Reading a minibinder interface through its substitutions

The target is a 2-iminobutanoate/2-iminopropanoate deaminase from a sordariomyceta fungus: MATPVFSKEATVPIGPYSQGFKTIPSTPLVWVSGQIHAGISGNLIEGTIAEQTAACLKNLVAVLTAAGSSLEKVFKVTIFLADMSYFAEMNTEYAKWFVWERNMPVRSCVAVKQLPKGARVETEAVAQG

The starting design is an 84-residue minibinder: GNKQKMIVVEKPKGKTFKEAADDLKKEYAKEFAKLGIYLKGQVVDEPTTQAWRFENDDYVVVLIVFLLSSGKLAVFVNVFELPQ

The two are predicted to dock like this:
């Protein structure tokens, strides 16, 4: 299983994520494409940033499950936001999915000029299989 | 390993975000001190985010307070276990 890494000589995380992970190369990797907050119809889920984050993560779980994986095997997440002002609310929802008893995945979060279909949140992940 | 805990609370009436965050920081600092974990400094000082680093030989703890669009506060306690 992946082992968290921390260095006092690097900046501390300012969100619910780890500085680093060392993976164990005993299983294949599952690479999940970015998931926007769209349902199976392709229409965006309306609502709060928290609700839209949840919709992205629901899609992520569906793809992981299809690959025989799960959220607990995710070790890296990338979050794309339409605006960094969404960071706090995204984190409150995100933290409900990556629960206390598991190590937090490493993460990047960036604001982008535009997301597909005008989405406000997009999530991608890498997990062990 | 590394852990996180998050709660959402109401911001006290009559206080600015910075005042409310500072009150929370003082409360958490007292609790961390009982565990021998002490303030090293402030790492974020922004209009909607306040964060502080605490540590001892075994742990680094980051306390983060976000002002949410609802007017509520999200409080994160992120614990990073140091090697050995």
């Amino acid at each position: 299983m992946a082992t968290p890494v921390f260095s006092k000589e690097a900046t501390v995380p300012i969100g619910p994520y780890s500085q680093g992970f060392k993976t164990i190369p005993s299983t294949p990797l599952v690479w999940v494409s970015g998931q926007i907050h769209a349902g199976i119809s392709g229409n965006l889920i309306e609502g709060t940033i928290a609700e839209q984050t949840a919709a992205c993560l629901k899609n992520l779980v569906a793809v992981l499950t299809a690959a025989g994986s799960s959220l607990e095997k995710v070790f890296k997440v990338t979050i794309f936001l339409a605006d960094m002002s969404y960071f706090a609310e995204m984190n409150t929802e995100y933290a409900k999915w990556f629960v206390w008893e598991r190590n937090m995945p490493v993460r990047s979060c960036v604001a982008v000029k535009q997301l597909p279909k005008g989405a406000r949140v997009e999530t991608e992940a890498v997990a062990q299989g | 390993g590394n852990k996180q805990k998050m709660i959402v609370v109401e911001k006290p009436k009559g206080k600015t975000f910075k005042e409310a965050a500072d009150d929370l920081k003082k409360e958490y600092a007292k609790e961390f001190a009982k565990l021998g974990i002490y303030l090293k400094g402030q790492v974020v000082d922004e209009p909607t985010t306040q964060a502080w680093r605490f540590e001892n030989d075994d742990y680094v703890v980051v306390l983060i307070v976000f002002l949410l669009s609802s007017g509520k506060l999200a409080v994160f306690v992120n614990v990073f276990e140091l090697p050995q």

The binder lays its sheet across a target loop bearing F6, K8 and the stretch from V12 to S18, and across a helix running through F87, A88, E89, N91, T92 and A95. Target W100 and M104 lie nearby. Every structure and outcome here comes from computer prediction, and none from laboratory measurement. Each round makes its substitutions in the best binder design so far.

What happens with L68F and P83F? Binder L68 rests on target A88 and T92, while P83 grazes target F6. Predicted affinity falls sharply. F68 lies against A88 and E89, F83 finds no lasting partner, and both position 68 and binder F76 lose T92. The larger ring may fit poorly against the helix, though P83F could share the blame.

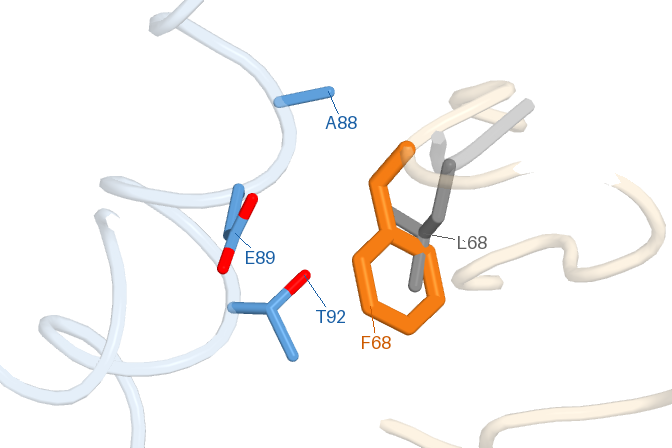
L68F beside target A88, E89 and T92, with the old side chain gray, the new one orange and target residues blue. In every panel, a dashed line is a polar contact in that particular model; the text goes by what most predictions agree on, which may be fewer bonds.

How do R53S and F80L fare? Binder R53 leans on target V12, and F80 on target F6, P13 and M104. The pair is predicted to weaken binding. S53 hardly reaches V12 and L80 loses M104, so the smaller side chains probably cover less of this nonpolar surface.

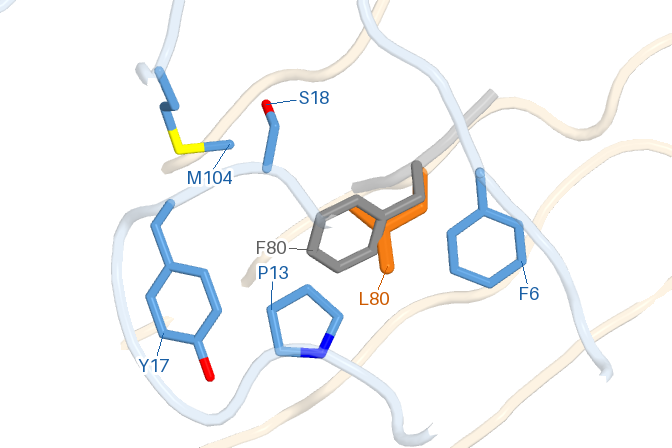
F80L with target F6, P13, Y17, S18 and M104.

What about T49Q, E55D and A74S? Binder T49 has no stable partner, E55 forms a salt bridge with target K8, and A74 just brushes target T92. Predicted affinity rises, and all three substitutions are carried forward. Q49 hydrogen-bonds to the backbone of target I14, and S74 sits against T92 and hydrogen-bonds to it. Binder I64 also gains target G15 and F66 gains target N91, though F76 loses T92. The new bonds plausibly help make up for the salt bridge that the shorter D55 gives up.

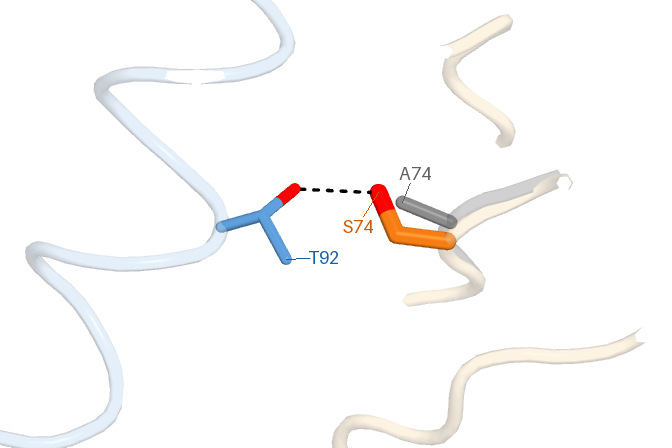
A74S beside target T92.

Where do R53Q and F66V lead? Binder R53 now only skims target K8 and V12, whereas F66 nestles against target F87, A88 and N91. This variant is predicted to bind more weakly, despite added hydrogen bonds from binder N2 and Q4. Q53 still skims V12, but V66 keeps only A88. Valine seems too short to span the patch the ring covers.

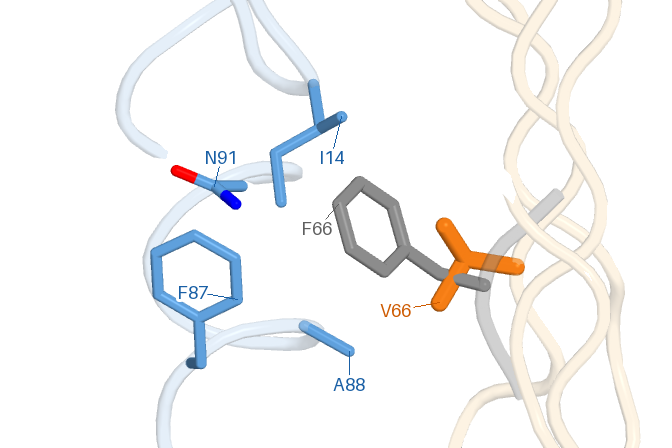
F66V with target I14, F87, A88 and N91.

What follows from V62E, N78Q and V79L? Binder V62 presses on target V12, N78 lightly touches target G15 and P16, and V79 has no regular contact. Predicted affinity falls. Q78 hydrogen-bonds to the G15 backbone, L79 finds no partner, and E62 stays against V12. Placing a charge beside that nonpolar residue may cost more than the new bond repays.

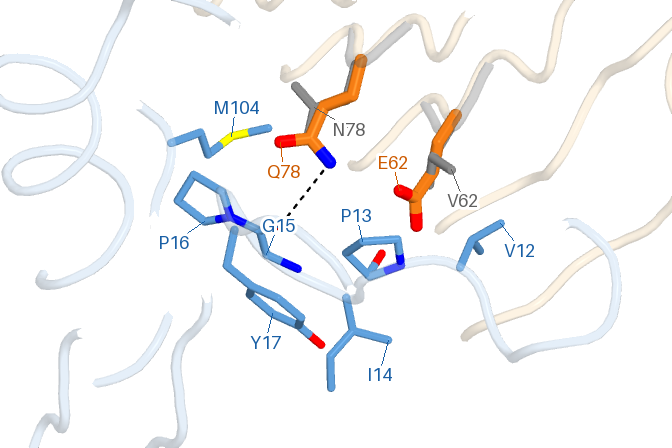
N78Q and V62E with target V12 through Y17 and M104.

How does the interface respond to F66L and F76V? Binder F66 covers target F87, A88 and N91, and F76 covers target P16, N91 and A95. The combination is predicted to weaken binding greatly. No reliable bound arrangement emerges, so the new contacts cannot be described. The rings may jointly seat the sheet on the helix, but their separate contributions are unknown.

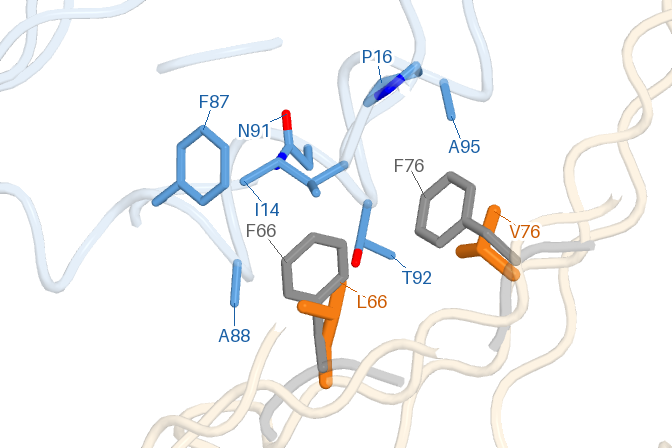
F66L and F76V with target I14, P16, F87, A88, N91, T92 and A95.

What do L67A and N78D do? Binder L67 grazes target A88, and N78 grazes target G15 and P16. Predicted affinity is essentially unchanged, and the best design so far stands. A67 and D78 keep the same faint contacts, which suggests that neither position bears much load in this design.

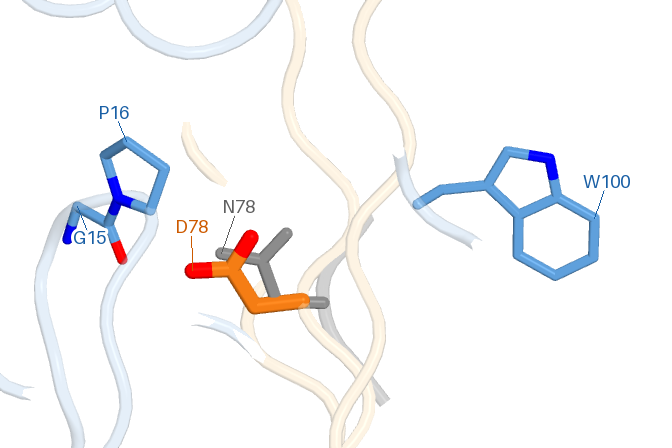
N78D with target G15, P16 and W100.

And V60W, I64N and L68Y? Binder V60 meets target F6, I64 lies on target I14 and G15, and L68 on target A88 and T92. Together they are predicted to weaken binding. W60 extends to target K8 and V12, but N64 nearly lets go of its partners and Y68 trades A88 for E89. A polar amide is probably a poor companion for I14, although the bulkier rings may also contribute.

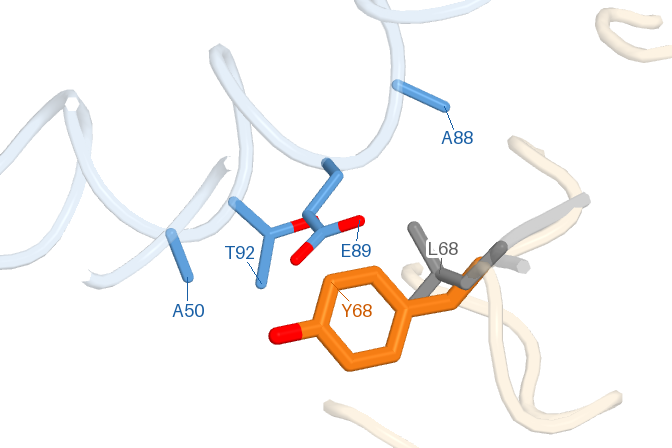
L68Y with target A50, A88, E89 and T92.

What comes of Q4R, S74D and V79T? Binder Q4 rests on target M104, S74 hydrogen-bonds to target T92, and V79 has no lasting partner. Predicted affinity falls steeply. R4 and D74 preserve those contacts and T79 adds none, while binder M6 loses T92. The contacts explain little here, though partly burying new charges could be costly.

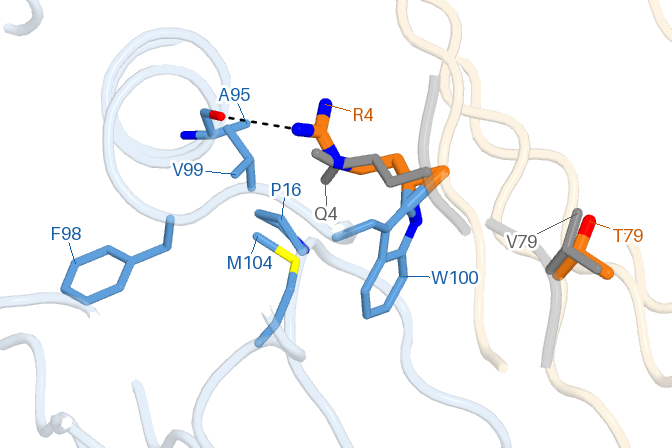
Q4R and V79T with target P16, A95, F98, V99, W100 and M104.

What is the effect of V44I, V60M and V79F? Binder V44 touches target I14, V60 touches target F6, and V79 remains without a partner. The result is predicted to bind more weakly. I44 keeps I14, M60 adds target V12, and F79 brushes target M104. These contacts do not account for the decline, but they show that touching more of the target is no guarantee.

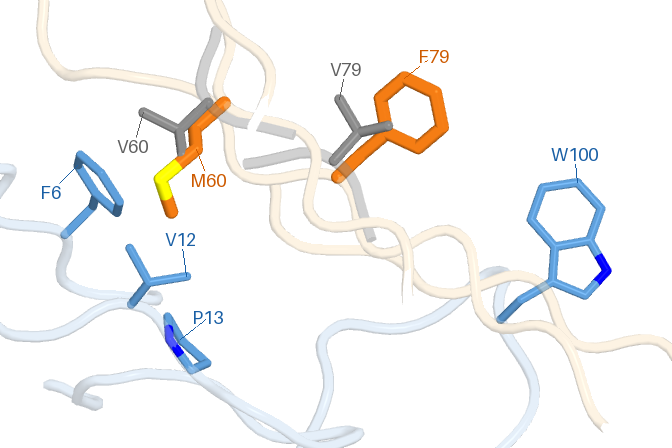
V60M and V79F with target F6, V12, P13 and W100.

What if L68Y is paired with N78D? Binder L68 sits on target A88 and T92, and N78 skims target G15 and P16. Predicted affinity falls. Y68 again exchanges A88 for E89, and D78 settles against target M104. Since N78D appeared earlier in a neutral round, the tyrosine is the likelier cause, perhaps because its ring cannot sit on A88 as leucine does.

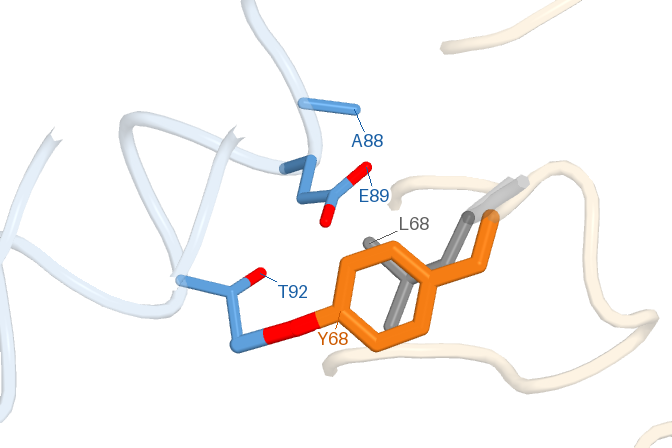
L68Y beside target A88, E89 and T92.

How about E27Y and N56H? Neither E27, in a binder helix, nor N56, in a binder strand, has a persistent target contact. The pair is predicted to strengthen binding and is carried forward. The new residues have no such contact either, but binder N2 gains a hydrogen bond to target S18, and Q4 one to the backbone of target A95. Those bonds also appear in a losing round, so the benefit is unexplained and may be indirect.

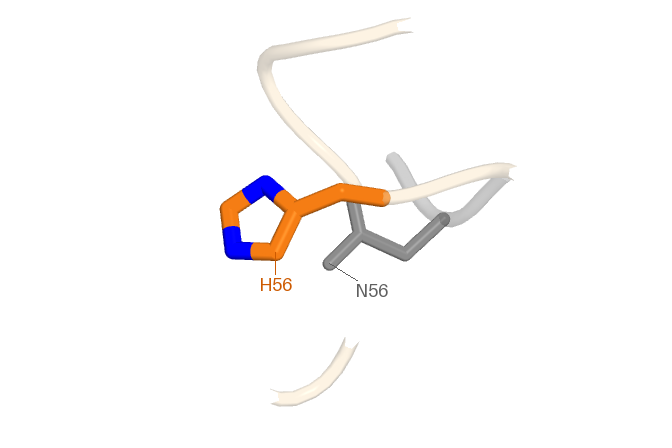
N56H, with no target residue near enough to be drawn.

What do Q4G and V9I bring? Binder Q4 lies against target A95 and M104 and hydrogen-bonds to the A95 backbone, while V9 has no stable target contact. Predicted affinity rises, and both enter the best design so far. G4 just brushes target W100 and I9 has no partner. Binder N2 and N78 give up their bonds to target S18 and G15 and settle against W100, with N78 hydrogen-bonding to it. Removing the glutamine side chain may make room for this arrangement, though V9I is not tested separately.

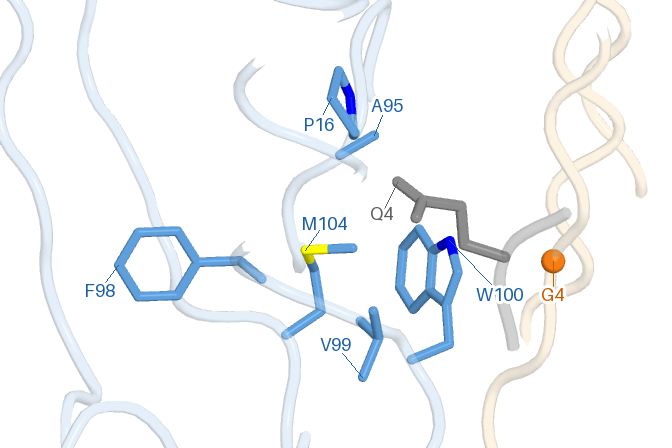
Q4G with target P16, A95, F98, V99, W100 and M104.

Where do I64V and F66M take the design? Binder I64 covers target I14 and G15, and F66 covers target F87, A88 and N91. A large fall in predicted affinity follows. V64 loses G15, M66 loses N91, and binder N78 no longer hydrogen-bonds to target W100. Both replacements are nonpolar, which suggests that size and shape matter here too.

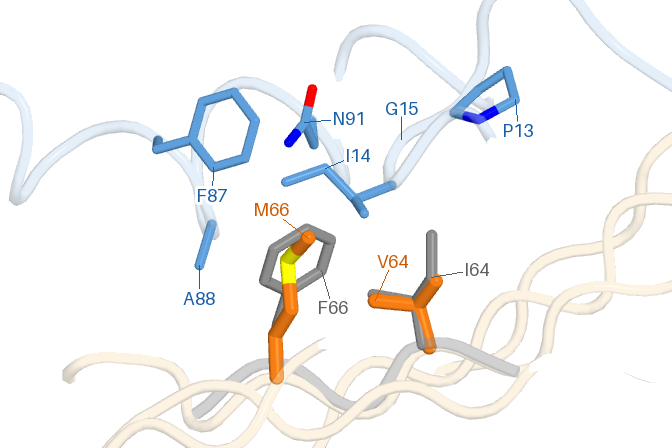
F66M and I64V with target P13, I14, G15, F87, A88 and N91.

What happens with V62L and L68Q? Binder V62 leans on target V12, and L68 now spans target A88, E89 and T92. The variant is predicted to bind far more weakly. L62 keeps V12, but Q68 retains only a glancing contact with T92. Losing leucine's snug fit on the helix is a likely cause, although L62 may contribute.

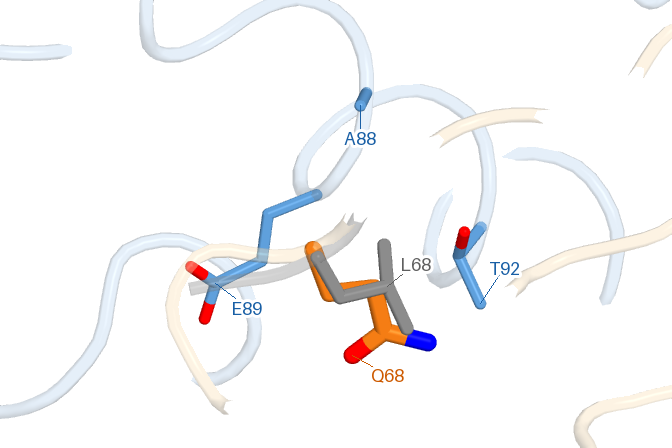
L68Q beside target A88, E89 and T92.

How do N78Y and E81H turn out? Binder N78 rests against target W100 and hydrogen-bonds to it, while E81 grazes target F6. They are predicted to weaken binding. H81 still grazes F6, and Y78 spreads over target P16, W100 and M104 but lacks the hydrogen bond. With W100 engaged in this design, the small amide may suit the spot better than a broad ring.

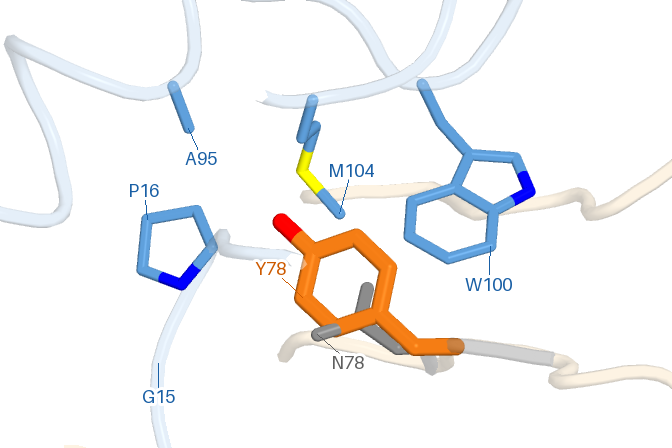
N78Y with target G15, P16, A95, W100 and M104.

What about A29E and F66Q? Binder A29 has no regular target contact, and F66 lies on target F87, A88 and N91. Predicted affinity falls a long way. E29 finds no partner. Q66 hydrogen-bonds to N91 and the A88 backbone but loses F87, and binder N78 and F80 lose interactions with target W100. The new bonds apparently cannot replace the ring's packing, though E29 might also disturb the binder's helix.

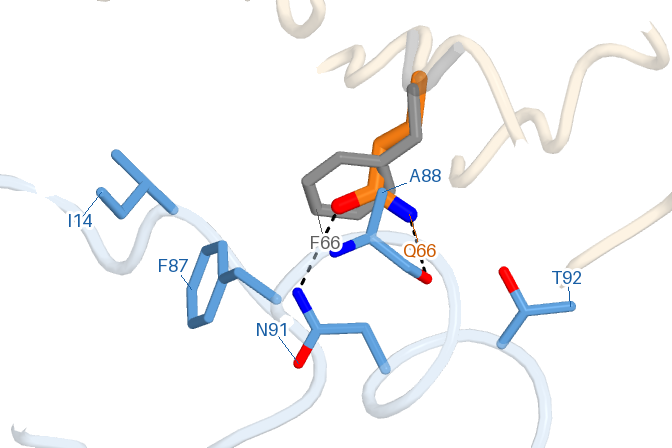
F66Q with target I14, F87, A88, N91 and T92.

The best design overall comes from the Q4G and V9I round and also carries E27Y, T49Q, E55D, N56H and A74S. It is predicted to bind far more tightly than the start, with a confidently modelled interface: GNKGKMIVIEKPKGKTFKEAADDLKKYYAKEFAKLGIYLKGQVVDEPTQQAWRFDHDDYVVVLIVFLLSSGKLSVFVNVFELPQ

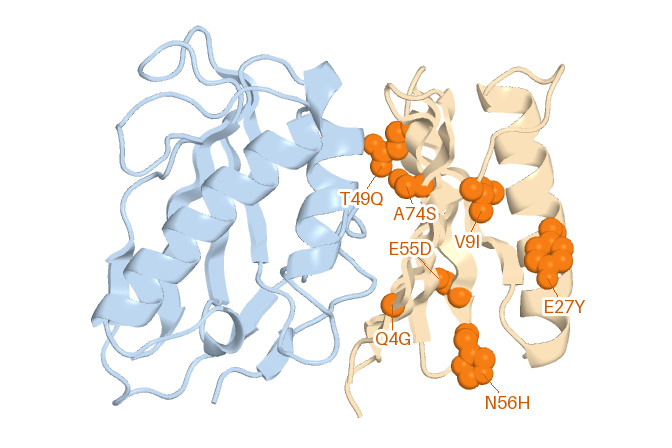
The whole final complex, with the target pale blue, the binder pale orange and side chains that differ from the start as orange spheres.

So what does this target want? Against its helix, the predictions favor binder F66 over F87, A88 and N91, binder L68 over A88 and T92, and binder F76 between A95 and the loop's P16. Along the target loop, they favor keeping aliphatic V44, V60, V62 and I64 against F6, V12 and I14, with aromatic F80 on F6 and P13. Around this core, the favored design uses neutral polar side chains: binder Q49 bonds to the target I14 backbone, S74 to T92, and N78 to W100, with glycine nearby at binder position 4.

Because substitutions come in groups, these preferences are inferences. The predictions argue against shrinking the binder's interface phenylalanines or I64, putting a ring or an amide at position 68, placing polar or charged groups against target V12 and I14, and adding bulk merely to touch more surface.